# Substitutions in a nanobody against a DUF3127 domain-containing protein

The target is a DUF3127 domain-containing protein from the Bacteroidota/Chlorobiota group.

Target sequence: MAYELQGRLFEIFDTQQITDTFKKREFVVETTSGMYNEYIKMQAVQDKCDLLDSMNKGDQVKVSFDLRGKLVNTKDGRQVYITNINAWRIDRQAGGSSAPQQPNYGQEPPAAGGDYEDVPF

Starting nanobody, numbered sequentially along the chain: EVQLVESGGGLVQPGGSLRLSCAASGYTSLIGNMGWYRQAPGKGREFVAAIFSDGSTNYADSVKGRFTISRDNSKNTVYLQMNSLRAEDTAVYYCAATHRYPYGLFYWGQGTQVTVSS

Predicted starting complex, target first:
Amino acid sequence: MAYELQGRLFEIFDTQQITDTFKKREFVVETTSGMYNEYIKMQAVQDKCDLLDSMNKGDQVKVSFDLRGKLVNTKDGRQVYITNINAWRIDRQAGGSSAPQQPNYGQEPPAAGGDYEDVPF
Amino acid sequence: EVQLVESGGGLVQPGGSLRLSCAASGYTSLIGNMGWYRQAPGKGREFVAAIFSDGSTNYADSVKGRFTISRDNSKNTVYLQMNSLRAEDTAVYYCAATHRYPYGLFYWGQGTQVTVSS
Repeated sequence: MAYELQGRLFEIFDTQQITDTFKKREFVVETTSGMYNEYIKMQAVQDKCDLLDSMNKGDQVKVSFDLRGKLVNTKDGRQVYITNINAWRIDRQAGGSSAPQQPNYGQEPPAAGGDYEDVPF
Repeated sequence: EVQLVESGGGLVQPGGSLRLSCAASGYTSLIGNMGWYRQAPGKGREFVAAIFSDGSTNYADSVKGRFTISRDNSKNTVYLQMNSLRAEDTAVYYCAATHRYPYGLFYWGQGTQVTVSS
């Protein structure tokens, strides 16, 4: 499944060597829609860590990624679901301000209902 | 427990300027992002501008280059500087703030009328 996210590179962390044979590099993409901004932590693994070498904070990017999920049983018998957002391609976009196609998961501003503060829109 | 109070609306000629203010009071630690919506007669409420907690901003295309949002954190106040006003900007302007602790809810002000009339 091919997924894409457009946004601004907000943070780029250092590559972490997790084991002798596994490394990863985390980064954060900021997406903006209306009154909301989201900070989506993504990661690149193994040789994909190099994707960030040519990138800078503030760059407008399109990130192609996969969703990777794990089911982990903790020592105390609980099940924990872990979701990773694994980037496999990052494209720098032209025009670094206010890209109108910074789509989030389809969130829209609340409908016109300014008389109720405490309810979801 | 969070109140938003707008001020600065009024009547202005095309090409003129107005500065809207929105003062937040009460439990302001519950406020995330702040911004402005507007509602013209016969239309739904539309997004105008937002200022995020990290200081970054977002503008509707129809107001980019003419409107500037800013915030004075010491006063819990957000401002909307509106320049080069047009008749199409005539609307009730509402201050809005996102809830920090449940996401997806807004606090709304009562609104302030802006009328741009030739």

All structures and outcomes here are predictions, and none rests on a binding measurement.

Design 1. D54S+S56W+F106Q gives a large predicted gain over the starting nanobody and becomes the parent. The start has no reliably modelled binding mode. Now W56 in CDR2 lies against target R8, L9, F10 and G58, while S54 touches target F10 and hydrogen-bonds to target Y39. In CDR3, Q106 meets target Y36 through packing and a hydrogen bond. The broad indole of W56 is a plausible anchor, although the three contributions cannot be separated.

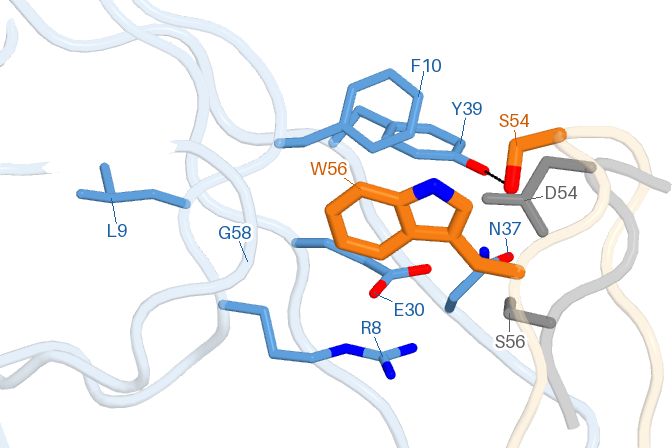
S56W and D54S near target R8, L9, F10 and Y39, with old side chains in gray, new ones in orange and target residues in blue. In every panel, a dashed line is a polar contact in that particular model; the text counts only contacts that most of the models share.

Design 2. N33D+G35I ranks far worse than the parent. Binder N33 in CDR1 hydrogen-bonds to target N37 and the backbone of target M35, a residue that binder G35 only grazes. The variant cannot be placed with confidence. Aspartate lacks the amide's hydrogen-bond donor and isoleucine adds bulk near the methionine, so either could be responsible.

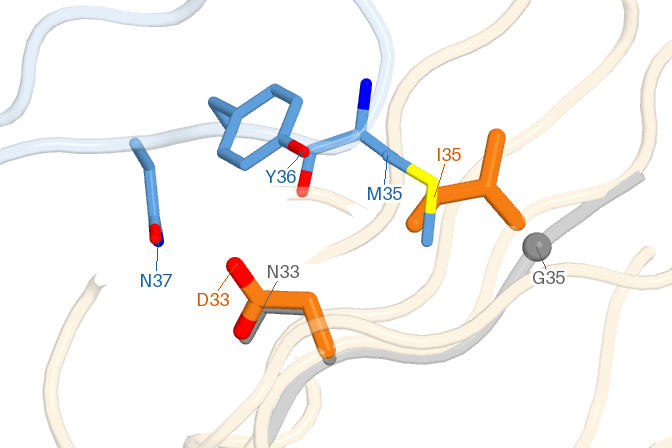
N33D and G35I overlaid on the parent's pose, beside target M35, Y36 and N37.

Design 3. A50I+S54I is predicted to be strongly deleterious. In the parent, A50 rests against target M35, and S54 engages target F10 and Y39. With both isoleucines, no dependable complex emerges. Branched side chains may crowd these sites, and position 54 also gives up its hydroxyl.

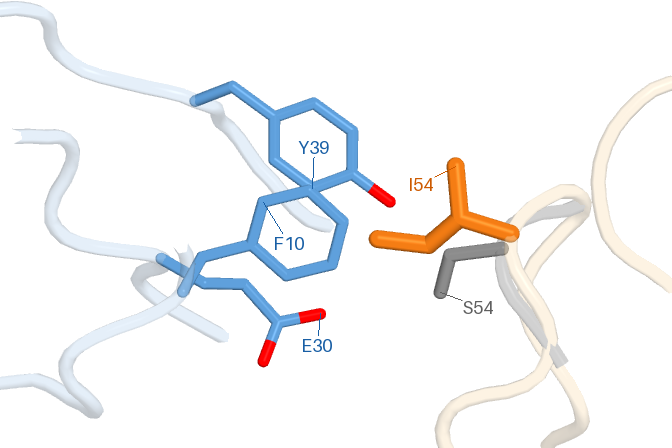
S54I overlaid on the parent's pose, with target F10, E30 and Y39.

Design 4. With S54D+W56S+Q106M, predicted affinity decreases. The binder shifts, S56 keeps none of the tryptophan's contacts, and the backbone of binder T57 releases target R8. D54 forms a salt bridge with that arginine but also approaches the like charge of target E30. M106 contacts target M35 in place of the glutamine's hydrogen bond to target Y36. The new interactions apparently fail to repay these losses.

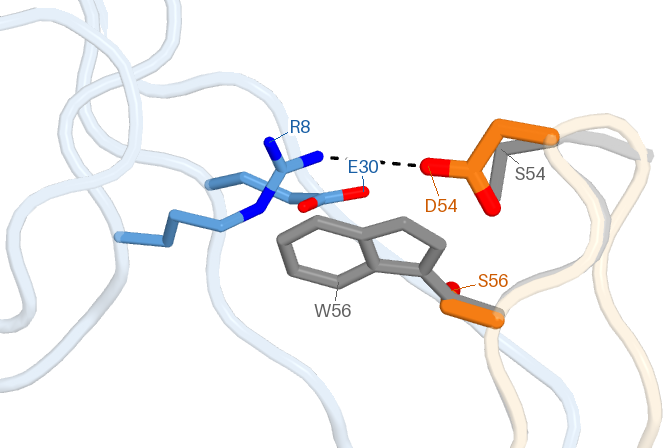
W56S and S54D near target R8 and E30, with the parent superposed on the new pose.

Design 5. S53W+N58L brings a predicted loss. Binder S53 has no persistent partner, whereas W53 reaches target N104 in an altered pose, and binder W56 adds contacts with target A99 and P100. L58 lies against target T32 but cannot make the asparagine's hydrogen bond to the backbone of target G34. That bond may be worth more than the added packing.

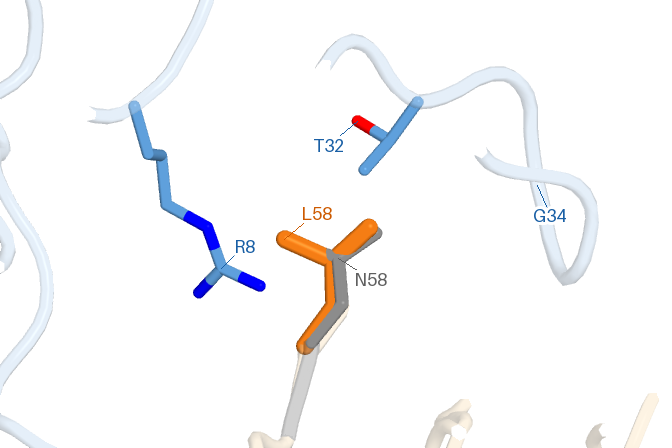
N58L near target R8, T32 and G34, with the parent superposed on the new pose.

Design 6. S54V+N58S ranks worse than the parent. V54 touches target F10 and Y39 without the serine's hydrogen bond to the tyrosine. S58 loses the bond to target G34 and only brushes target T32, and the binder moves. The shorter side chain probably cannot span the gap that asparagine bridges, though either lost bond could matter.

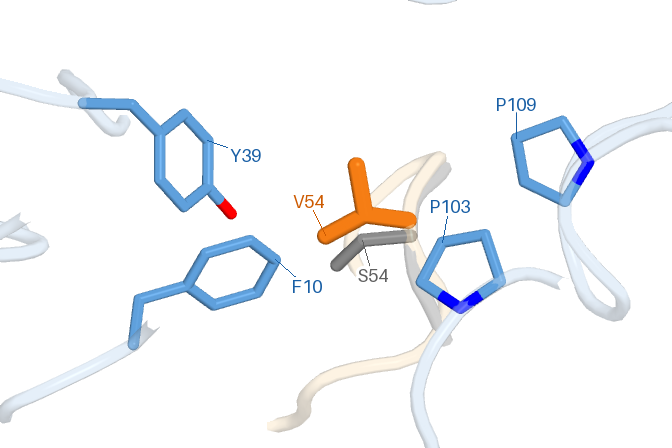
S54V near target F10 and Y39, with the parent superposed on the new pose.

Design 7. Predicted affinity decreases sharply with N33V+M34F. No binding mode is modelled with confidence. Valine cannot reproduce the hydrogen bonds from N33 to target M35 and N37. Binder M34 has only marginal contact with target M35, so phenylalanine there might act by disturbing the nanobody's own packing.

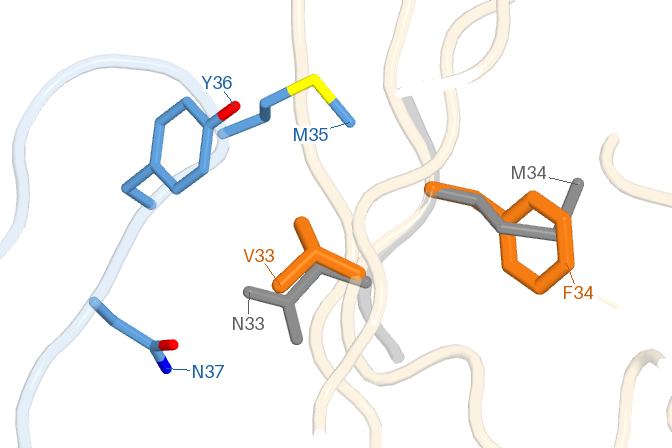
N33V and M34F overlaid on the parent's pose, beside target M35, Y36 and N37.

Design 8. T57P+Q106E is predicted to be beneficial and becomes the new parent. P57 retains the backbone hydrogen bond to target R8 and adds contact with target P100. E106 keeps the bond to target Y36 and now lies against target M35 as well. Elsewhere, binder Y37 gains a hydrogen bond to the backbone of target M35, while binder F47 loses contact with that residue. Binder F52 and W56 reach target Y36 and K57, respectively. Proline may stiffen CDR2 and glutamate may be a better acceptor for the tyrosine hydroxyl, but neither effect is isolated.

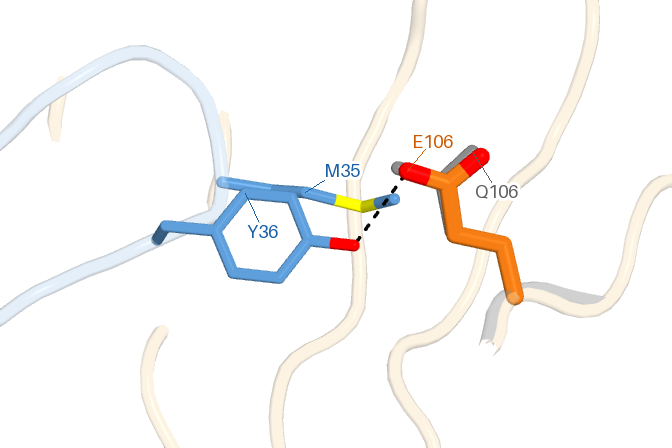
Q106E beside target M35 and Y36, with the preceding parent superposed on the new pose.

Design 9. N33L+G104M produces a large predicted loss. The variant has no trustworthy placement on the target. Leucine resembles asparagine in size but cannot make its hydrogen bonds to target M35 and N37. Binder G104 bonds to target Y36 through its backbone, and adding a side chain may disfavor the loop shape that permits this.

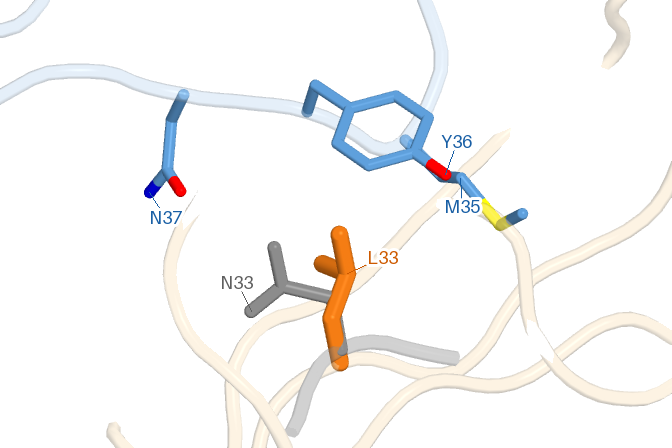
N33L overlaid on the parent's pose, beside target M35, Y36 and N37.

Design 10. With S53T+P102R, predicted affinity increases, and both substitutions pass into the parent. Neither position has a lasting target contact before or after, and binder P57 loses its contact with target P100. The contacts do not explain this gain.

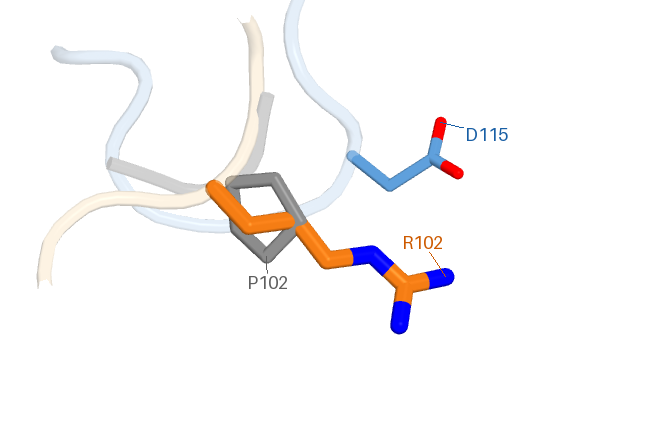
P102R and target D115, with the preceding parent superposed on the new pose.

Design 11. W56S+R100K+E106D ranks far worse. The parent's W56 covers target R8, L9, F10, K57, G58 and P100, whereas S56 merely skims the arginine. D106 keeps the hydrogen bond to target Y36 but loses the glutamate's packing, and binder position 100 has no steady partner in either form. As the pose changes, binder Y37 and P57 lose their hydrogen bonds to target M35 and R8. Removing the indole and shortening the acid are the likely causes.

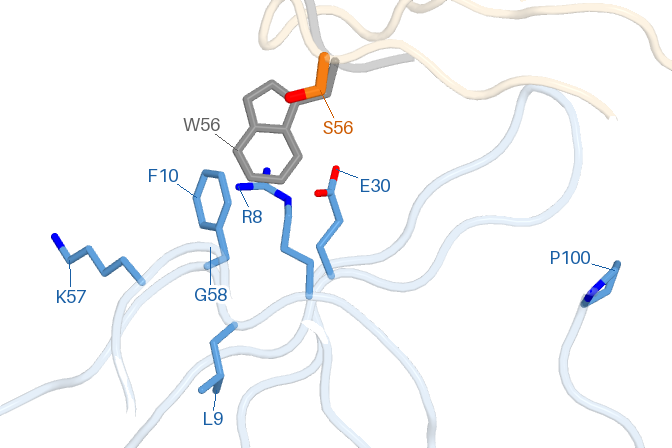
W56S among target R8, L9, F10, K57, G58 and P100.

Design 12. S29F+R100K is predicted to be neutral, and the parent is retained. Neither binder position engages the target consistently, before or after. This suggests that R100K contributes little to the loss in design 11.

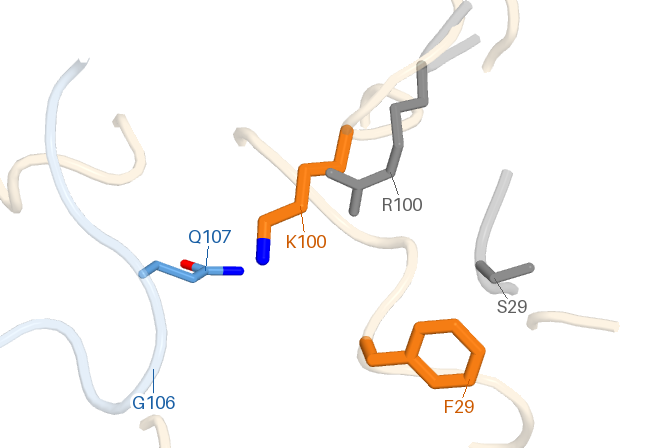
R100K and S29F, shown with target G106 and Q107.

Design 13. A96I+A97P is predicted to be strongly deleterious. I96 still touches target M35, as A96 does, while P97 loses the alanine's faint contact with it. The binder is displaced, and its Y37, F52 and E106 all lose interactions with that methionine. Extra bulk or a proline-constrained backbone at the base of CDR3 probably distorts the site that holds it.

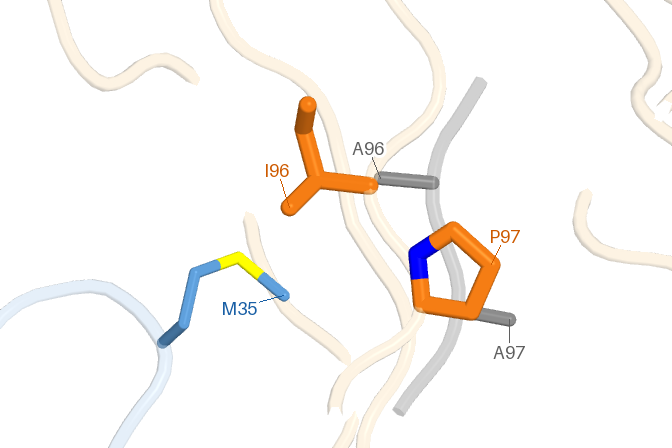
A96I and A97P beside target M35.

Design 14. A large predicted loss follows from S54D+W56S+E106Q. D54 keeps contact with target F10, hydrogen-bonds to target Y39 and pairs with target R8, but sits near the negative charge of target E30. S56 makes only glancing contacts, and Q106 retains just the packing against target Y36. The hydrogen bonds from binder Y37 and P57 also disappear. As in design 4, a salt bridge does not rescue a design lacking the tryptophan.

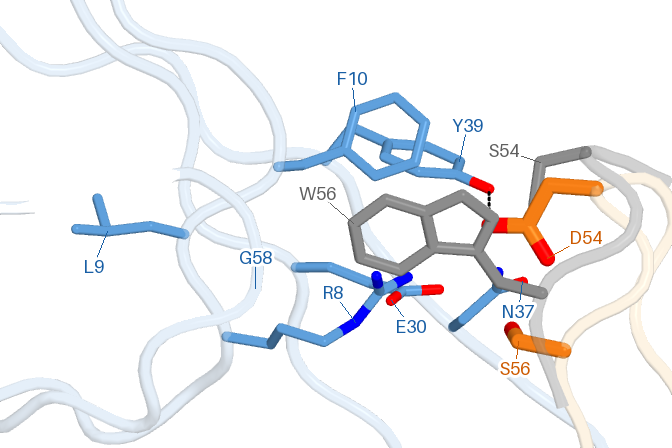
W56S and S54D with target R8, F10, E30 and Y39.

Design 15. F52W+Y103R ranks far worse than the parent. Binder F52 nestles among target E30, T32, M35, Y36 and N37, and binder Y103 leans on target Y36. The variant yields no convincing complex. Tryptophan may be too large for the first site, and arginine removes an aromatic partner from the second.

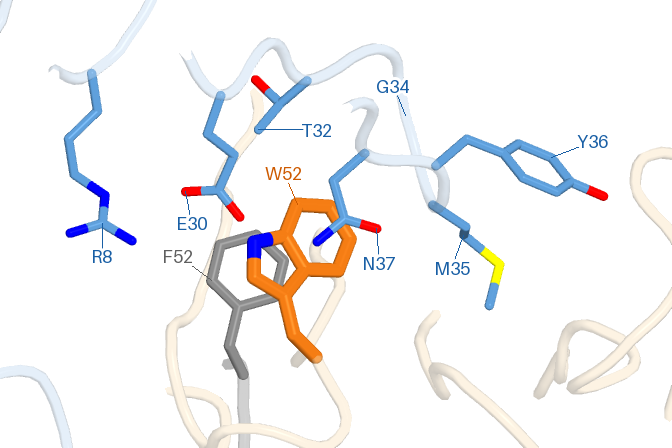
F52W among target E30, T32, M35, Y36 and N37.

Design 16. Predicted affinity decreases with N58L+E106M. L58 preserves contact with target T32, and M106 with target M35 and Y36, but the hydrogen bonds to target G34 and Y36 are gone. Binder Y37 also loses its bond to target M35, and binder F52 its contact with target Y36. Because packing survives at both substituted positions, their polar groups appear to matter.

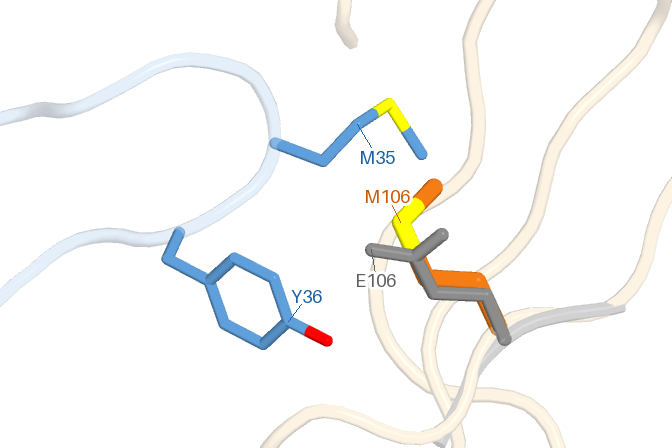
E106M beside target M35 and Y36, with the parent superposed on the new pose.

Design 17. F52H+A97V gives a large predicted loss. The variant's position on the target is uncertain. Histidine is smaller and more polar than phenylalanine and may fill the site around target M35 and Y36 poorly. Binder A97 scarcely reaches target M35, so valine might instead perturb the base of CDR3.

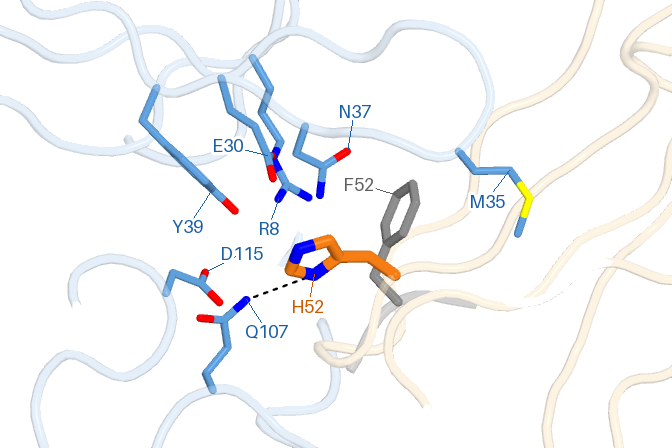
F52H with target E30, M35, N37 and Y39.

Design 10 ranks best overall and far better than the start, with a moderately confident predicted interface. It carries S53T+D54S+S56W+T57P+P102R+F106E.

Final sequence: EVQLVESGGGLVQPGGSLRLSCAASGYTSLIGNMGWYRQAPGKGREFVAAIFTSGWPNYADSVKGRFTISRDNSKNTVYLQMNSLRAEDTAVYYCAATHRYRYGLEYWGQGTQVTVSS

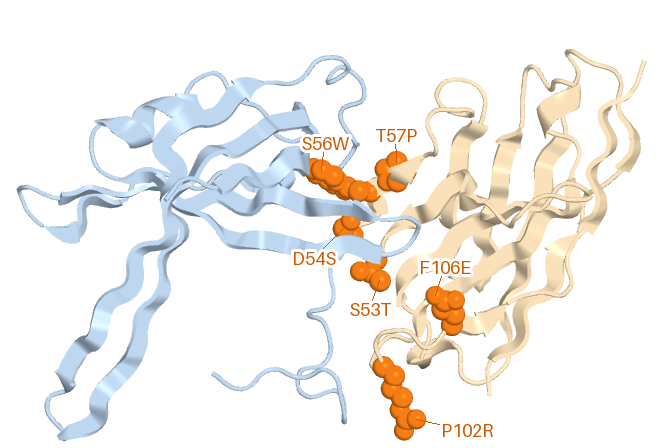
The final complex, with the target in pale blue, the binder in pale orange and side chains that differ from the start as orange spheres.

The predictions favor a binder that surrounds target M35 and Y36 and covers the patch at target R8, L9 and F10 with a large aromatic side chain, W56. Around the methionine and tyrosine, they favor aromatic binder residues F52 and Y103, supported by the small A50, A96 and T98. Hydrogen bonds complete the modelled fit: binder N33, Y37 and N58 address the backbone of target G34 and M35, binder E106 engages target Y36, and the backbone of binder P57 holds target R8. A small, neutral serine suits binder position 54, while binder T53 and R102 are favored as a pair for reasons the contacts leave open.

The predictions disfavor shrinking binder W56, replacing the polar groups at binder positions 33, 58 and 106 with hydrophobic ones, exchanging the ring of binder F52, adding bulk around target M35, and placing an acid near target E30. Since every design combines substitutions, these preferences for individual positions remain inferences.